The target is UPF0235 protein EV652_10123 from Actinomycetota, or possibly one domain of it.

Target sequence: MRILLRVKPGASRTAVGGRYDGPSGPALVVSVAARAVEGQATKAVLEEVAAAFGVRRSAVTLVRGATSRDKLVAVEGEENVLRPRLEHLLG

The site spans strands, loops and part of a helix. The binder is an antibody Fv with heavy (HC) and light (LC) chains.

Starting design: VH: QVQLVQSGAEVKETGESLNISCKVSGNSITKYQISWVRQMPGNGLEWMGRIYAGDSEINYRPSFQGHVTISADKSTSTAYLQWRSLKASDTAMYYCAREGKGEGYLDYLVGTLDIWGQGTMVTVSS VL: EIVMTQSPLTLPVTPGAPASISCRSSQSLLPDDKDDDLDWYLQKPGQSPQLLIYLASNRFSGVPDRFSGSGSGTDFTLKISRVEAEDVGVYYCMQFDNYNDFGQGTRLEIK

Modelled complex:
Amino acid sequence: MRILLRVKPGASRTAVGGRYDGPSGPALVVSVAARAVEGQATKAVLEEVAAAFGVRRSAVTLVRGATSRDKLVAVEGEENVLRPRLEHLLG
Amino acid sequence: QVQLVQSGAEVKETGESLNISCKVSGNSITKYQISWVRQMPGNGLEWMGRIYAGDSEINYRPSFQGHVTISADKSTSTAYLQWRSLKASDTAMYYCAREGKGEGYLDYLVGTLDIWGQGTMVTVSS
Amino acid sequence: EIVMTQSPLTLPVTPGAPASISCRSSQSLLPDDKDDDLDWYLQKPGQSPQLLIYLASNRFSGVPDRFSGSGSGTDFTLKISRVEAEDVGVYYCMQFDNYNDFGQGTRLEIK
């Protein structure tokens, strides 16, 4: 399942949750500390997405947007399990 | 069908100002991220910058920042590329293009330029 | 900014023959995660660019199935199984990060 992320500054810890209705459709918000906006933030973002979906880190891969605020990721697993989790995280 | 319709060709002199336009038809420009791409005569494509009219977020390639201004008017669904003072090196074809729409019902094509305007030729003589 | 290098720069092809165009990015942005961050565009003579392939291997709507894309990370390939006269033009690869970085172009010509 491919998921659009919007990375925002805002928290001292990386947090997953919320909805951003942008030009590419609904995106799952990932809040990061302001100092973590470079490529280091991307690794932390993928780890927190894996935790939020209850999957191993290896099940979450970056498709596009390594240093962009707009990231496309793939989450491996049964879509009928992952989609309700996504809807819950979007709010 | 969404279309990007650009303003007509321009013939200008060095030092003049210019504003070229890209009208989004078939939907509101607030739905889309619009990029500008330059193609100098005989050369390849150069992405210049983009605007998301929904929140007025603008991003420039650093080499173009300060040289052009990208803007949008929500009421006319039109994006603009503007020069305060043209140089001969601004002679080029300029395209607008929409980002981020994929196949089906999912809009998850980040950065992909799927619909292009017809281009605006700008000729700047010394 | 990412430097995208295409090969070859000019590709003369006999009609009906296959063609292959390579694109390499200057760096992998996440070495442990190979991404599919590459689009292919065609600019036919006198026309605007048009999208052919997105995210390495996905054909855009209306693109003939003789076009296929492959690769990941830093090395990508566009293949045309049987070149037709209408395929003449300049092919550009593009990788997105904060900017849209285009390759220099490959001119496909019928010989």

Numbering is sequential along each chain, and residues without an HC or LC label belong to the target. Initially, both chains converge on Arg64, while HC also meets the loop around Pro23 and LC the loop around Thr67. All structures and effects here come from comparing computed models, not from measurement. Each candidate is made from and compared with the best design so far, called the parent sequence.

Q: What comes of changing HC aspartate 107 to leucine and LC aspartate 97 to glycine? The former has no stable contact; the latter hydrogen-bonds to Thr67 and Ser68.

A: Predicted affinity falls sharply, and no reliable complex emerges. Losing the loop bonds is a plausible cause, though neither substitution is isolated.

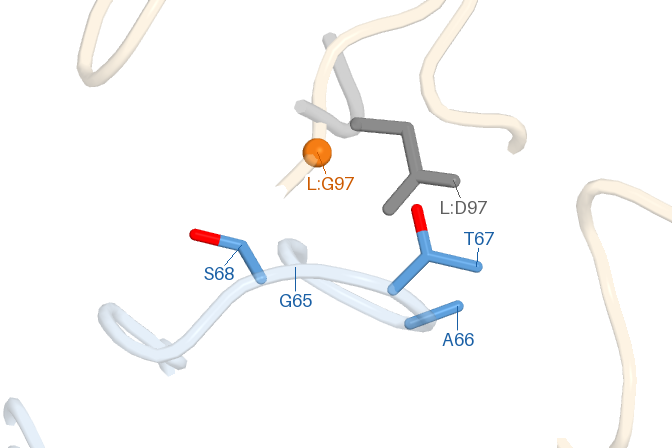
LC aspartate 97 to glycine near Thr67 and Ser68, with the old side chain gray, the new residue orange and the target blue. The close-ups each come from a single predicted structure, whose polar contacts are dashed; only those that persist from model to model count as bonds in the text.

Q: What about LC aspartate 39 to glutamate with LC asparagine 58 to glycine? The aspartate forms a salt bridge with Arg64, and the asparagine grazes Arg2.

A: Predicted affinity falls steeply, leaving the binder's placement uncertain. Glutamate keeps the charge, so its length may be unsuitable, or glycine may loosen its loop.

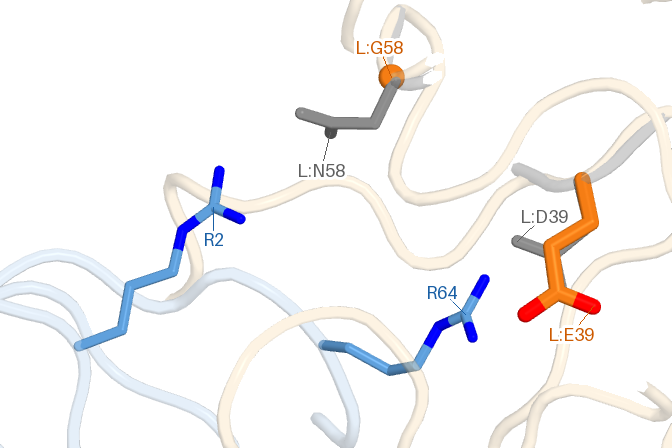
LC aspartate 39 to glutamate and LC asparagine 58 to glycine, overlaid on the parent near Arg64 and Arg2.

Q: LC Leu30 rests against Thr42 and Leu62. How does LC leucine 30 to alanine fare?

A: Predicted affinity falls, and the modelled arrangement is doubtful. Alanine is probably too short to cover this patch between helix and strand.

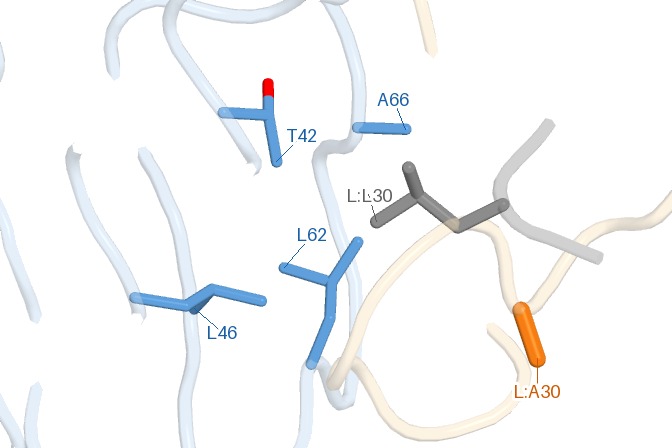
LC leucine 30 to alanine, overlaid on the parent near Thr42 and Leu62.

Q: What follows from HC aspartate 55 to tyrosine plus LC leucine 55 to proline? The aspartate hydrogen-bonds to Tyr20; the leucine touches Val63, Arg64 and Leu72.

A: There is a large fall in predicted affinity, without a dependable structure. Tyrosine may disrupt the hydrogen bond, or proline may distort the LC loop.

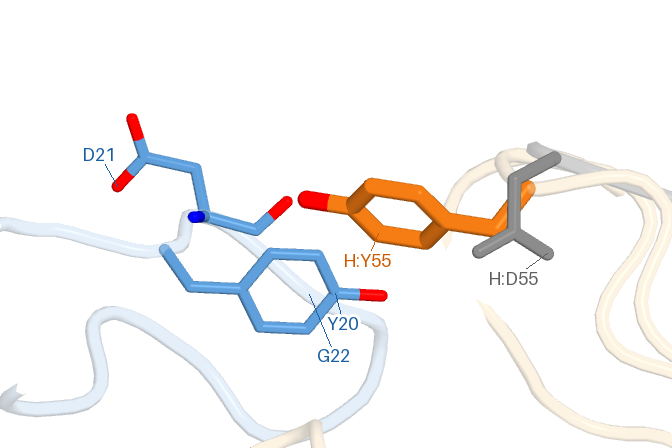
HC aspartate 55 to tyrosine, overlaid on the parent near Tyr20.

Q: HC Val110 hydrogen-bonds to Arg64 through its backbone. What does HC valine 110 to leucine do?

A: Predicted affinity rises, and this becomes the parent sequence. Leucine keeps the bond and packs against Leu4, Arg64, Asp70, Lys71 and Leu72. Its longer nonpolar side chain probably fills space that valine leaves open, outweighing lost LC contacts with Val63 and Ser68.

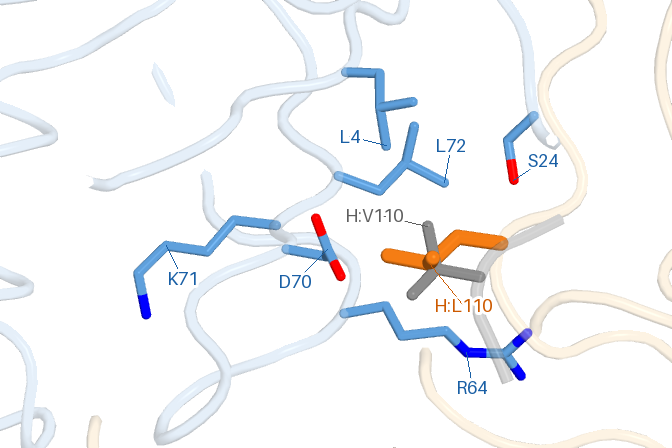
HC valine 110 to leucine among Leu4, Arg64, Asp70, Lys71 and Leu72.

Q: How about HC tyrosine 52 to alanine with LC leucine 55 to phenylalanine? The tyrosine lies against Gly22 and Pro23, the leucine against Leu72.

A: Predicted affinity falls markedly, with no trustworthy placement. Alanine may leave Pro23 uncovered, while phenylalanine may crowd the strands.

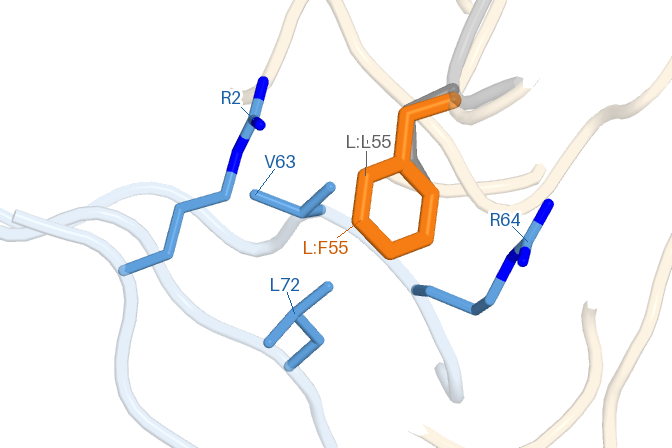
LC leucine 55 to phenylalanine, overlaid on the parent near Arg64 and Leu72.

Q: And HC tyrosine 52 to valine with HC leucine 110 to phenylalanine? These positions cover Gly22 and Pro23, and the patch around Leu4 and Leu72, respectively.

A: The fall in predicted affinity is large and the geometry unresolved. Valine may be a poor stand-in for a flat ring, and phenylalanine may overfill leucine's space.

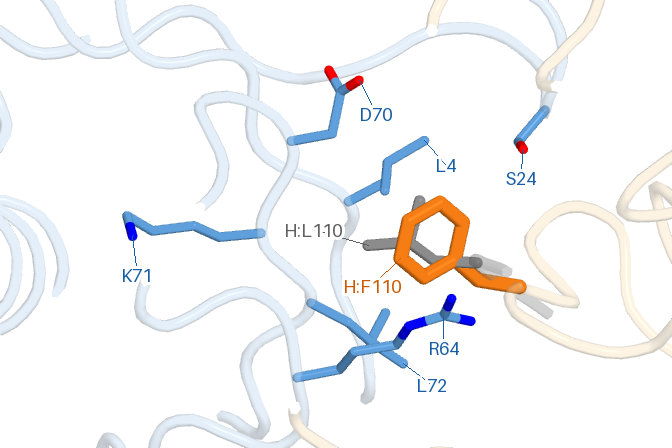
HC leucine 110 to phenylalanine beside Leu4, Arg64 and Leu72.

Q: What comes of HC glutamine 33 to arginine plus LC leucine 30 to phenylalanine? The glutamine touches Pro23; the leucine now meets Thr42 and Lys43.

A: Predicted affinity rises, and both substitutions carry forward. HC Arg33 keeps Pro23 and forms a salt bridge with Asp70, despite the nearby positive charge of Arg6. LC Phe30 adds Leu46 and Leu62 to its contacts, and LC Asp33 gains Thr61. Charge pairing, fuller hydrophobic packing or both could be responsible.

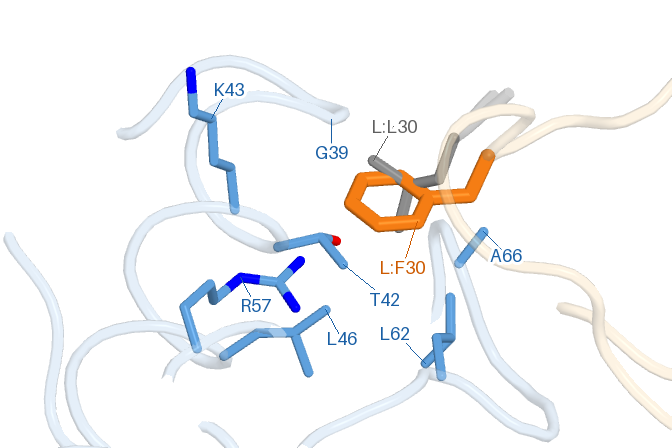
LC leucine 30 to phenylalanine beside Thr42, Lys43, Leu46 and Leu62.

Q: What if a candidate combines HC tyrosine 52 to leucine and HC tyrosine 108 to phenylalanine? The first tyrosine contacts Gly22 and Pro23, the second Leu4 and Leu72.

A: Predicted affinity falls heavily, and new contacts cannot be assigned. The lost ring at the first position or the lost hydroxyl at the second could matter.

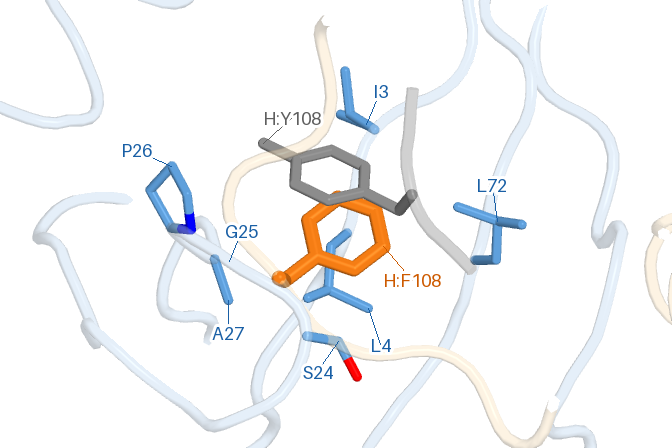
HC tyrosine 108 to phenylalanine, overlaid on the parent near Leu4, Pro26 and Leu72.

Q: What about HC glycine 104 to isoleucine and HC leucine 106 to tyrosine? The glycine has no consistent partner, while the leucine touches Met1.

A: The pair enters the parent sequence, as predicted affinity rises. HC Ile104 only brushes Pro26, Leu86 and Leu90, and HC Tyr106 makes no lasting contact. Between them, HC Tyr105 gains a hydrogen bond to Glu87, while an LC bond to Leu62 and a contact with Ala66 disappear. The benefit may be indirect, through a reshaped loop.

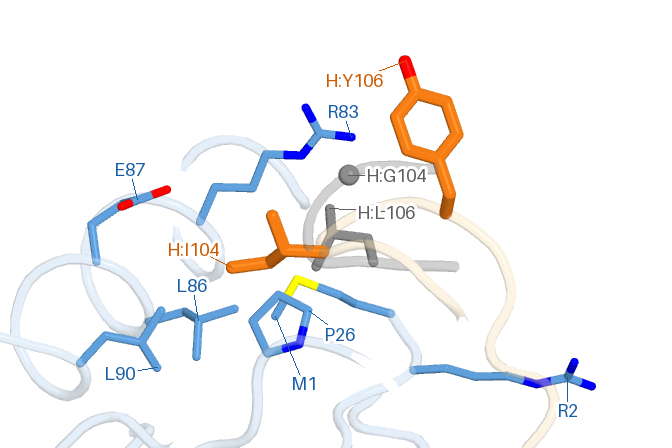
HC glycine 104 to isoleucine and HC leucine 106 to tyrosine near Met1, Pro26 and Glu87.

Q: How does HC tyrosine 52 to arginine fare with LC aspartate 32 to phenylalanine? The tyrosine covers Gly22 and Pro23; the aspartate has no regular contact.

A: Predicted affinity falls far, and the complex is poorly defined. Repulsion from Arg6 might compound the loss of the ring, but the LC substitution could also contribute.

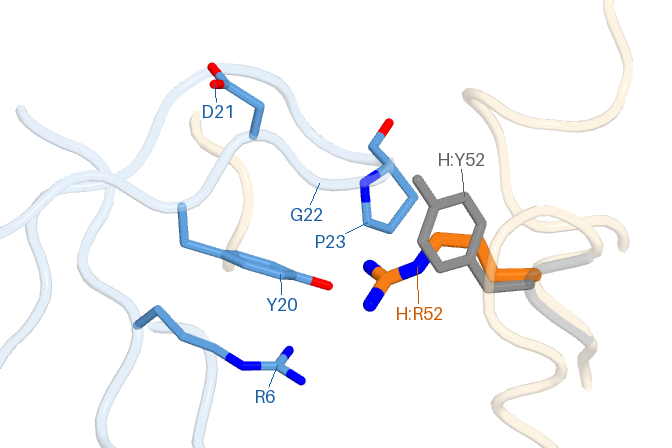
HC tyrosine 52 to arginine, overlaid on the parent near Arg6 and Pro23.

Q: What follows from HC tyrosine 52 to phenylalanine, HC aspartate 107 to alanine and LC phenylalanine 30 to threonine? In order, the old residues cover Gly22 and Pro23, graze Arg2, and fill the patch around Leu46.

A: Predicted affinity falls sharply, and the binder shifts. HC Phe52 retains only Pro23, HC Ala107 meets Ile3 and Leu4, and LC Thr30 disengages. HC Tyr108 also loses Leu4. Lost aromatic packing may outweigh the new contacts.

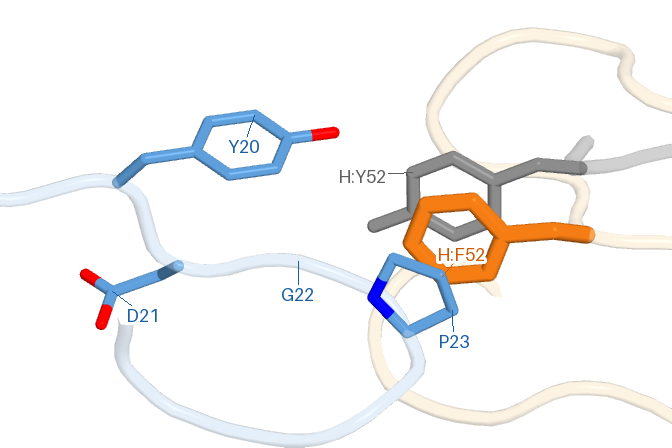
HC tyrosine 52 to phenylalanine beside Gly22 and Pro23.

Q: What does HC tyrosine 52 to asparagine do alone, at the contact with Gly22 and Pro23?

A: It brings a steep fall in predicted affinity and no convincing arrangement. A small polar amide probably cannot replace a broad ring against proline.

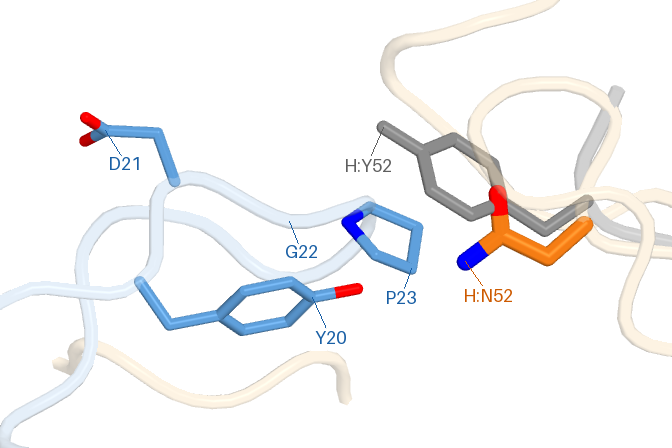
HC tyrosine 52 to asparagine, overlaid on the parent near Gly22 and Pro23.

Q: And HC tyrosine 52 to phenylalanine alone, at that same contact?

A: Even with the ring retained, predicted affinity falls greatly and placement is unreliable. The hydroxyl therefore seems important too, although the contacts do not explain why.

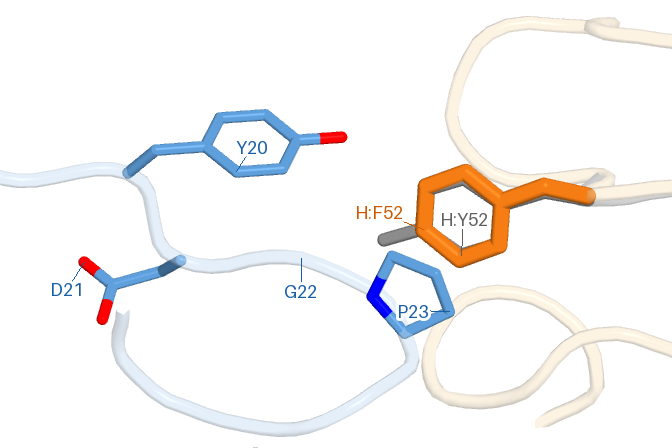
HC tyrosine 52 to phenylalanine, overlaid on the parent near Tyr20, Gly22 and Pro23.

Q: What about HC glutamate 57 to tyrosine, LC aspartate 33 to alanine and LC aspartate 35 to tyrosine? HC Glu57 grazes Arg6, LC Asp33 pairs with Arg57 and touches Thr61, and LC Asp35 brushes Leu62 and Val63.

A: Predicted affinity falls substantially, with no dependable complex. Removing these acids may spoil the charge match with an arginine-rich surface.

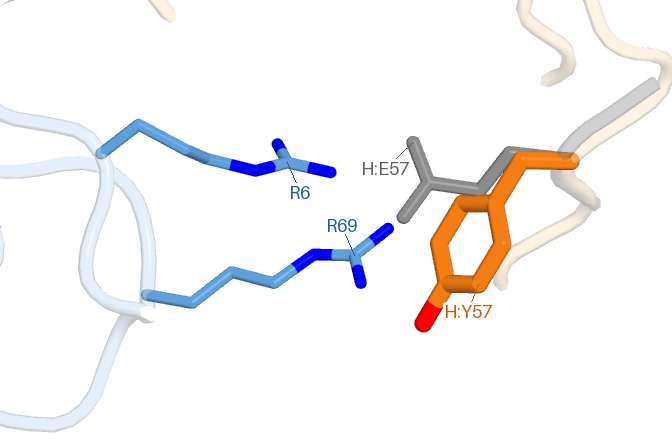
HC glutamate 57 to tyrosine, overlaid on the parent near Arg6 and Arg69.

Q: How about LC aspartate 35 to glutamate, LC aspartate 36 to leucine and LC phenylalanine 96 to valine? Both aspartates skim Val63, the first also Leu62, and the phenylalanine lies against Arg64 and Ser68.

A: Predicted affinity rises, so all three are kept. LC Glu35 settles against Leu62 and Val63. LC Leu36 packs against Val63 and hydrogen-bonds through its backbone to Val63 and Arg64, while LC Val96 retains Arg64. LC Asp33 trades its Arg57 salt bridge for a bond to the Leu62 backbone. Closer pairing along this strand may explain the gain, though no single substitution can be credited.

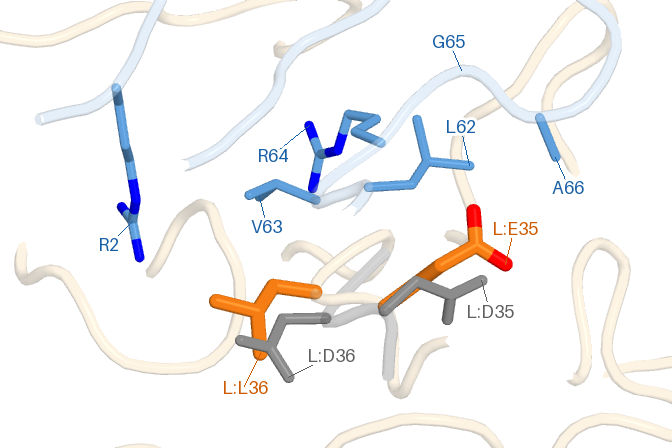
LC aspartate 35 to glutamate and LC aspartate 36 to leucine along Leu62, Val63 and Arg64.

Q: What comes of HC tyrosine 108 to phenylalanine, LC phenylalanine 30 to aspartate and LC asparagine 98 to glycine? The tyrosine bonds to the Pro26 backbone and touches Leu4, Gly25 and Leu72; the phenylalanine covers the Leu46 patch; the asparagine meets Thr67.

A: A large fall in predicted affinity accompanies a shifted binder. HC Phe108 moves to a surface including Val7, Pro9 and Ala41, and neither new LC residue holds a contact. Placing charge at a hydrophobic patch and removing the hydroxyl are both plausible causes.

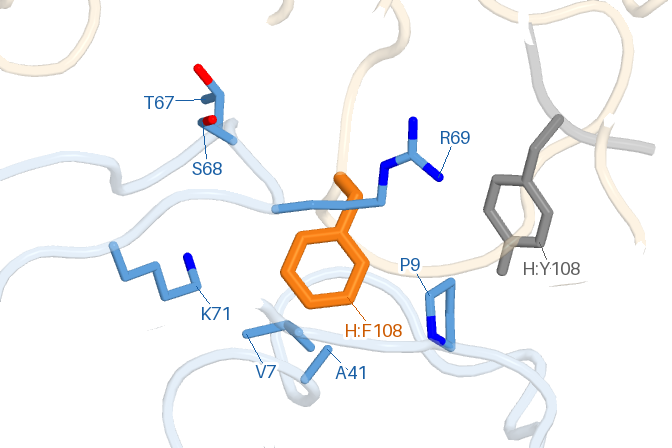
HC tyrosine 108 to phenylalanine near Val7, Pro9 and Ala41, with the parent overlaid on the new pose.

Q: What about HC threonine 112 to leucine with LC asparagine 98 to threonine? HC Thr112 hydrogen-bonds to Arg64, and LC Asn98 touches Thr67.

A: Predicted affinity falls. LC Thr98 bonds to Thr67 and Ser68, but HC Leu112 loses Arg64 and other HC contacts rearrange. The new bonds may not repay the loss of a polar partner for Arg64.

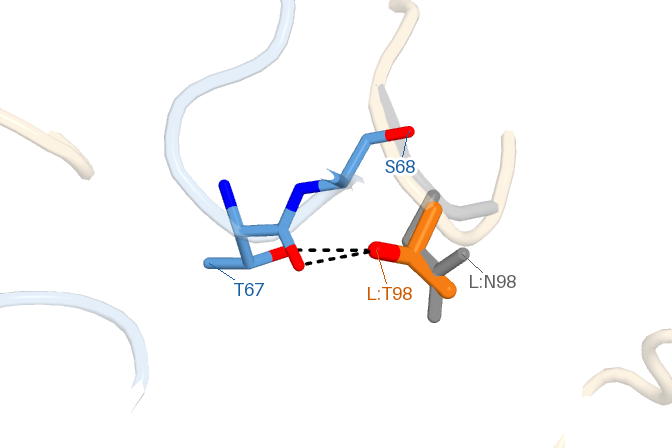
LC asparagine 98 to threonine beside Thr67 and Ser68.

The best design overall carries HC Arg33, HC Ile104, HC Tyr106 and HC Leu110, with LC Phe30, LC Glu35, LC Leu36 and LC Val96. Its modelled interface is confident, and its predicted affinity is far above the starting design's.

Final sequence: VH: QVQLVQSGAEVKETGESLNISCKVSGNSITKYRISWVRQMPGNGLEWMGRIYAGDSEINYRPSFQGHVTISADKSTSTAYLQWRSLKASDTAMYYCAREGKGEIYYDYLLGTLDIWGQGTMVTVSS VL: EIVMTQSPLTLPVTPGAPASISCRSSQSLFPDDKELDLDWYLQKPGQSPQLLIYLASNRFSGVPDRFSGSGSGTDFTLKISRVEAEDVGVYYCMQVDNYNDFGQGTRLEIK

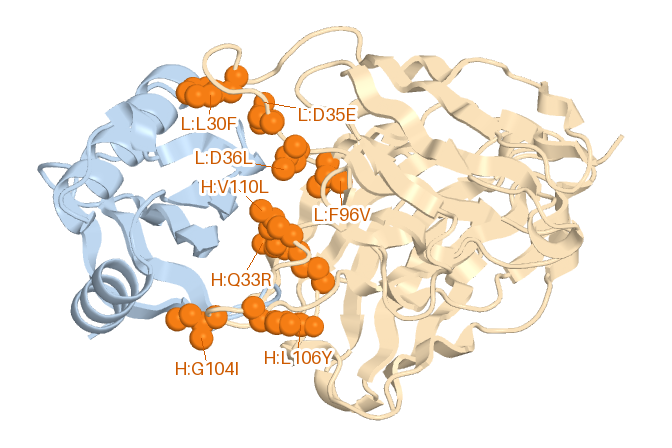
The final complex, with the target pale blue, the binder pale orange and side chains that differ from the start as orange spheres.

The predictions favor a binder that surrounds Arg64 with a short acid at LC 39, a hydrogen-bonding threonine at HC 112, and backbone bonds from HC 110 and LC 36. They favor well-fitted hydrophobic side chains: leucine at HC 110 against Leu4, and a large one such as phenylalanine at LC 30. At HC 52 they favor tyrosine specifically.

With less certainty, because these positions change only in combination, they support arginine at HC 33 facing Asp70, tyrosine at HC 108, leucine at LC 55, aspartate at LC 97 facing Thr67, and close pairing of LC 35 and LC 36 with the Val63 strand. They argue against replacing HC Tyr52, making LC 30 small or polar, and stripping away the polar partners of the target's arginines.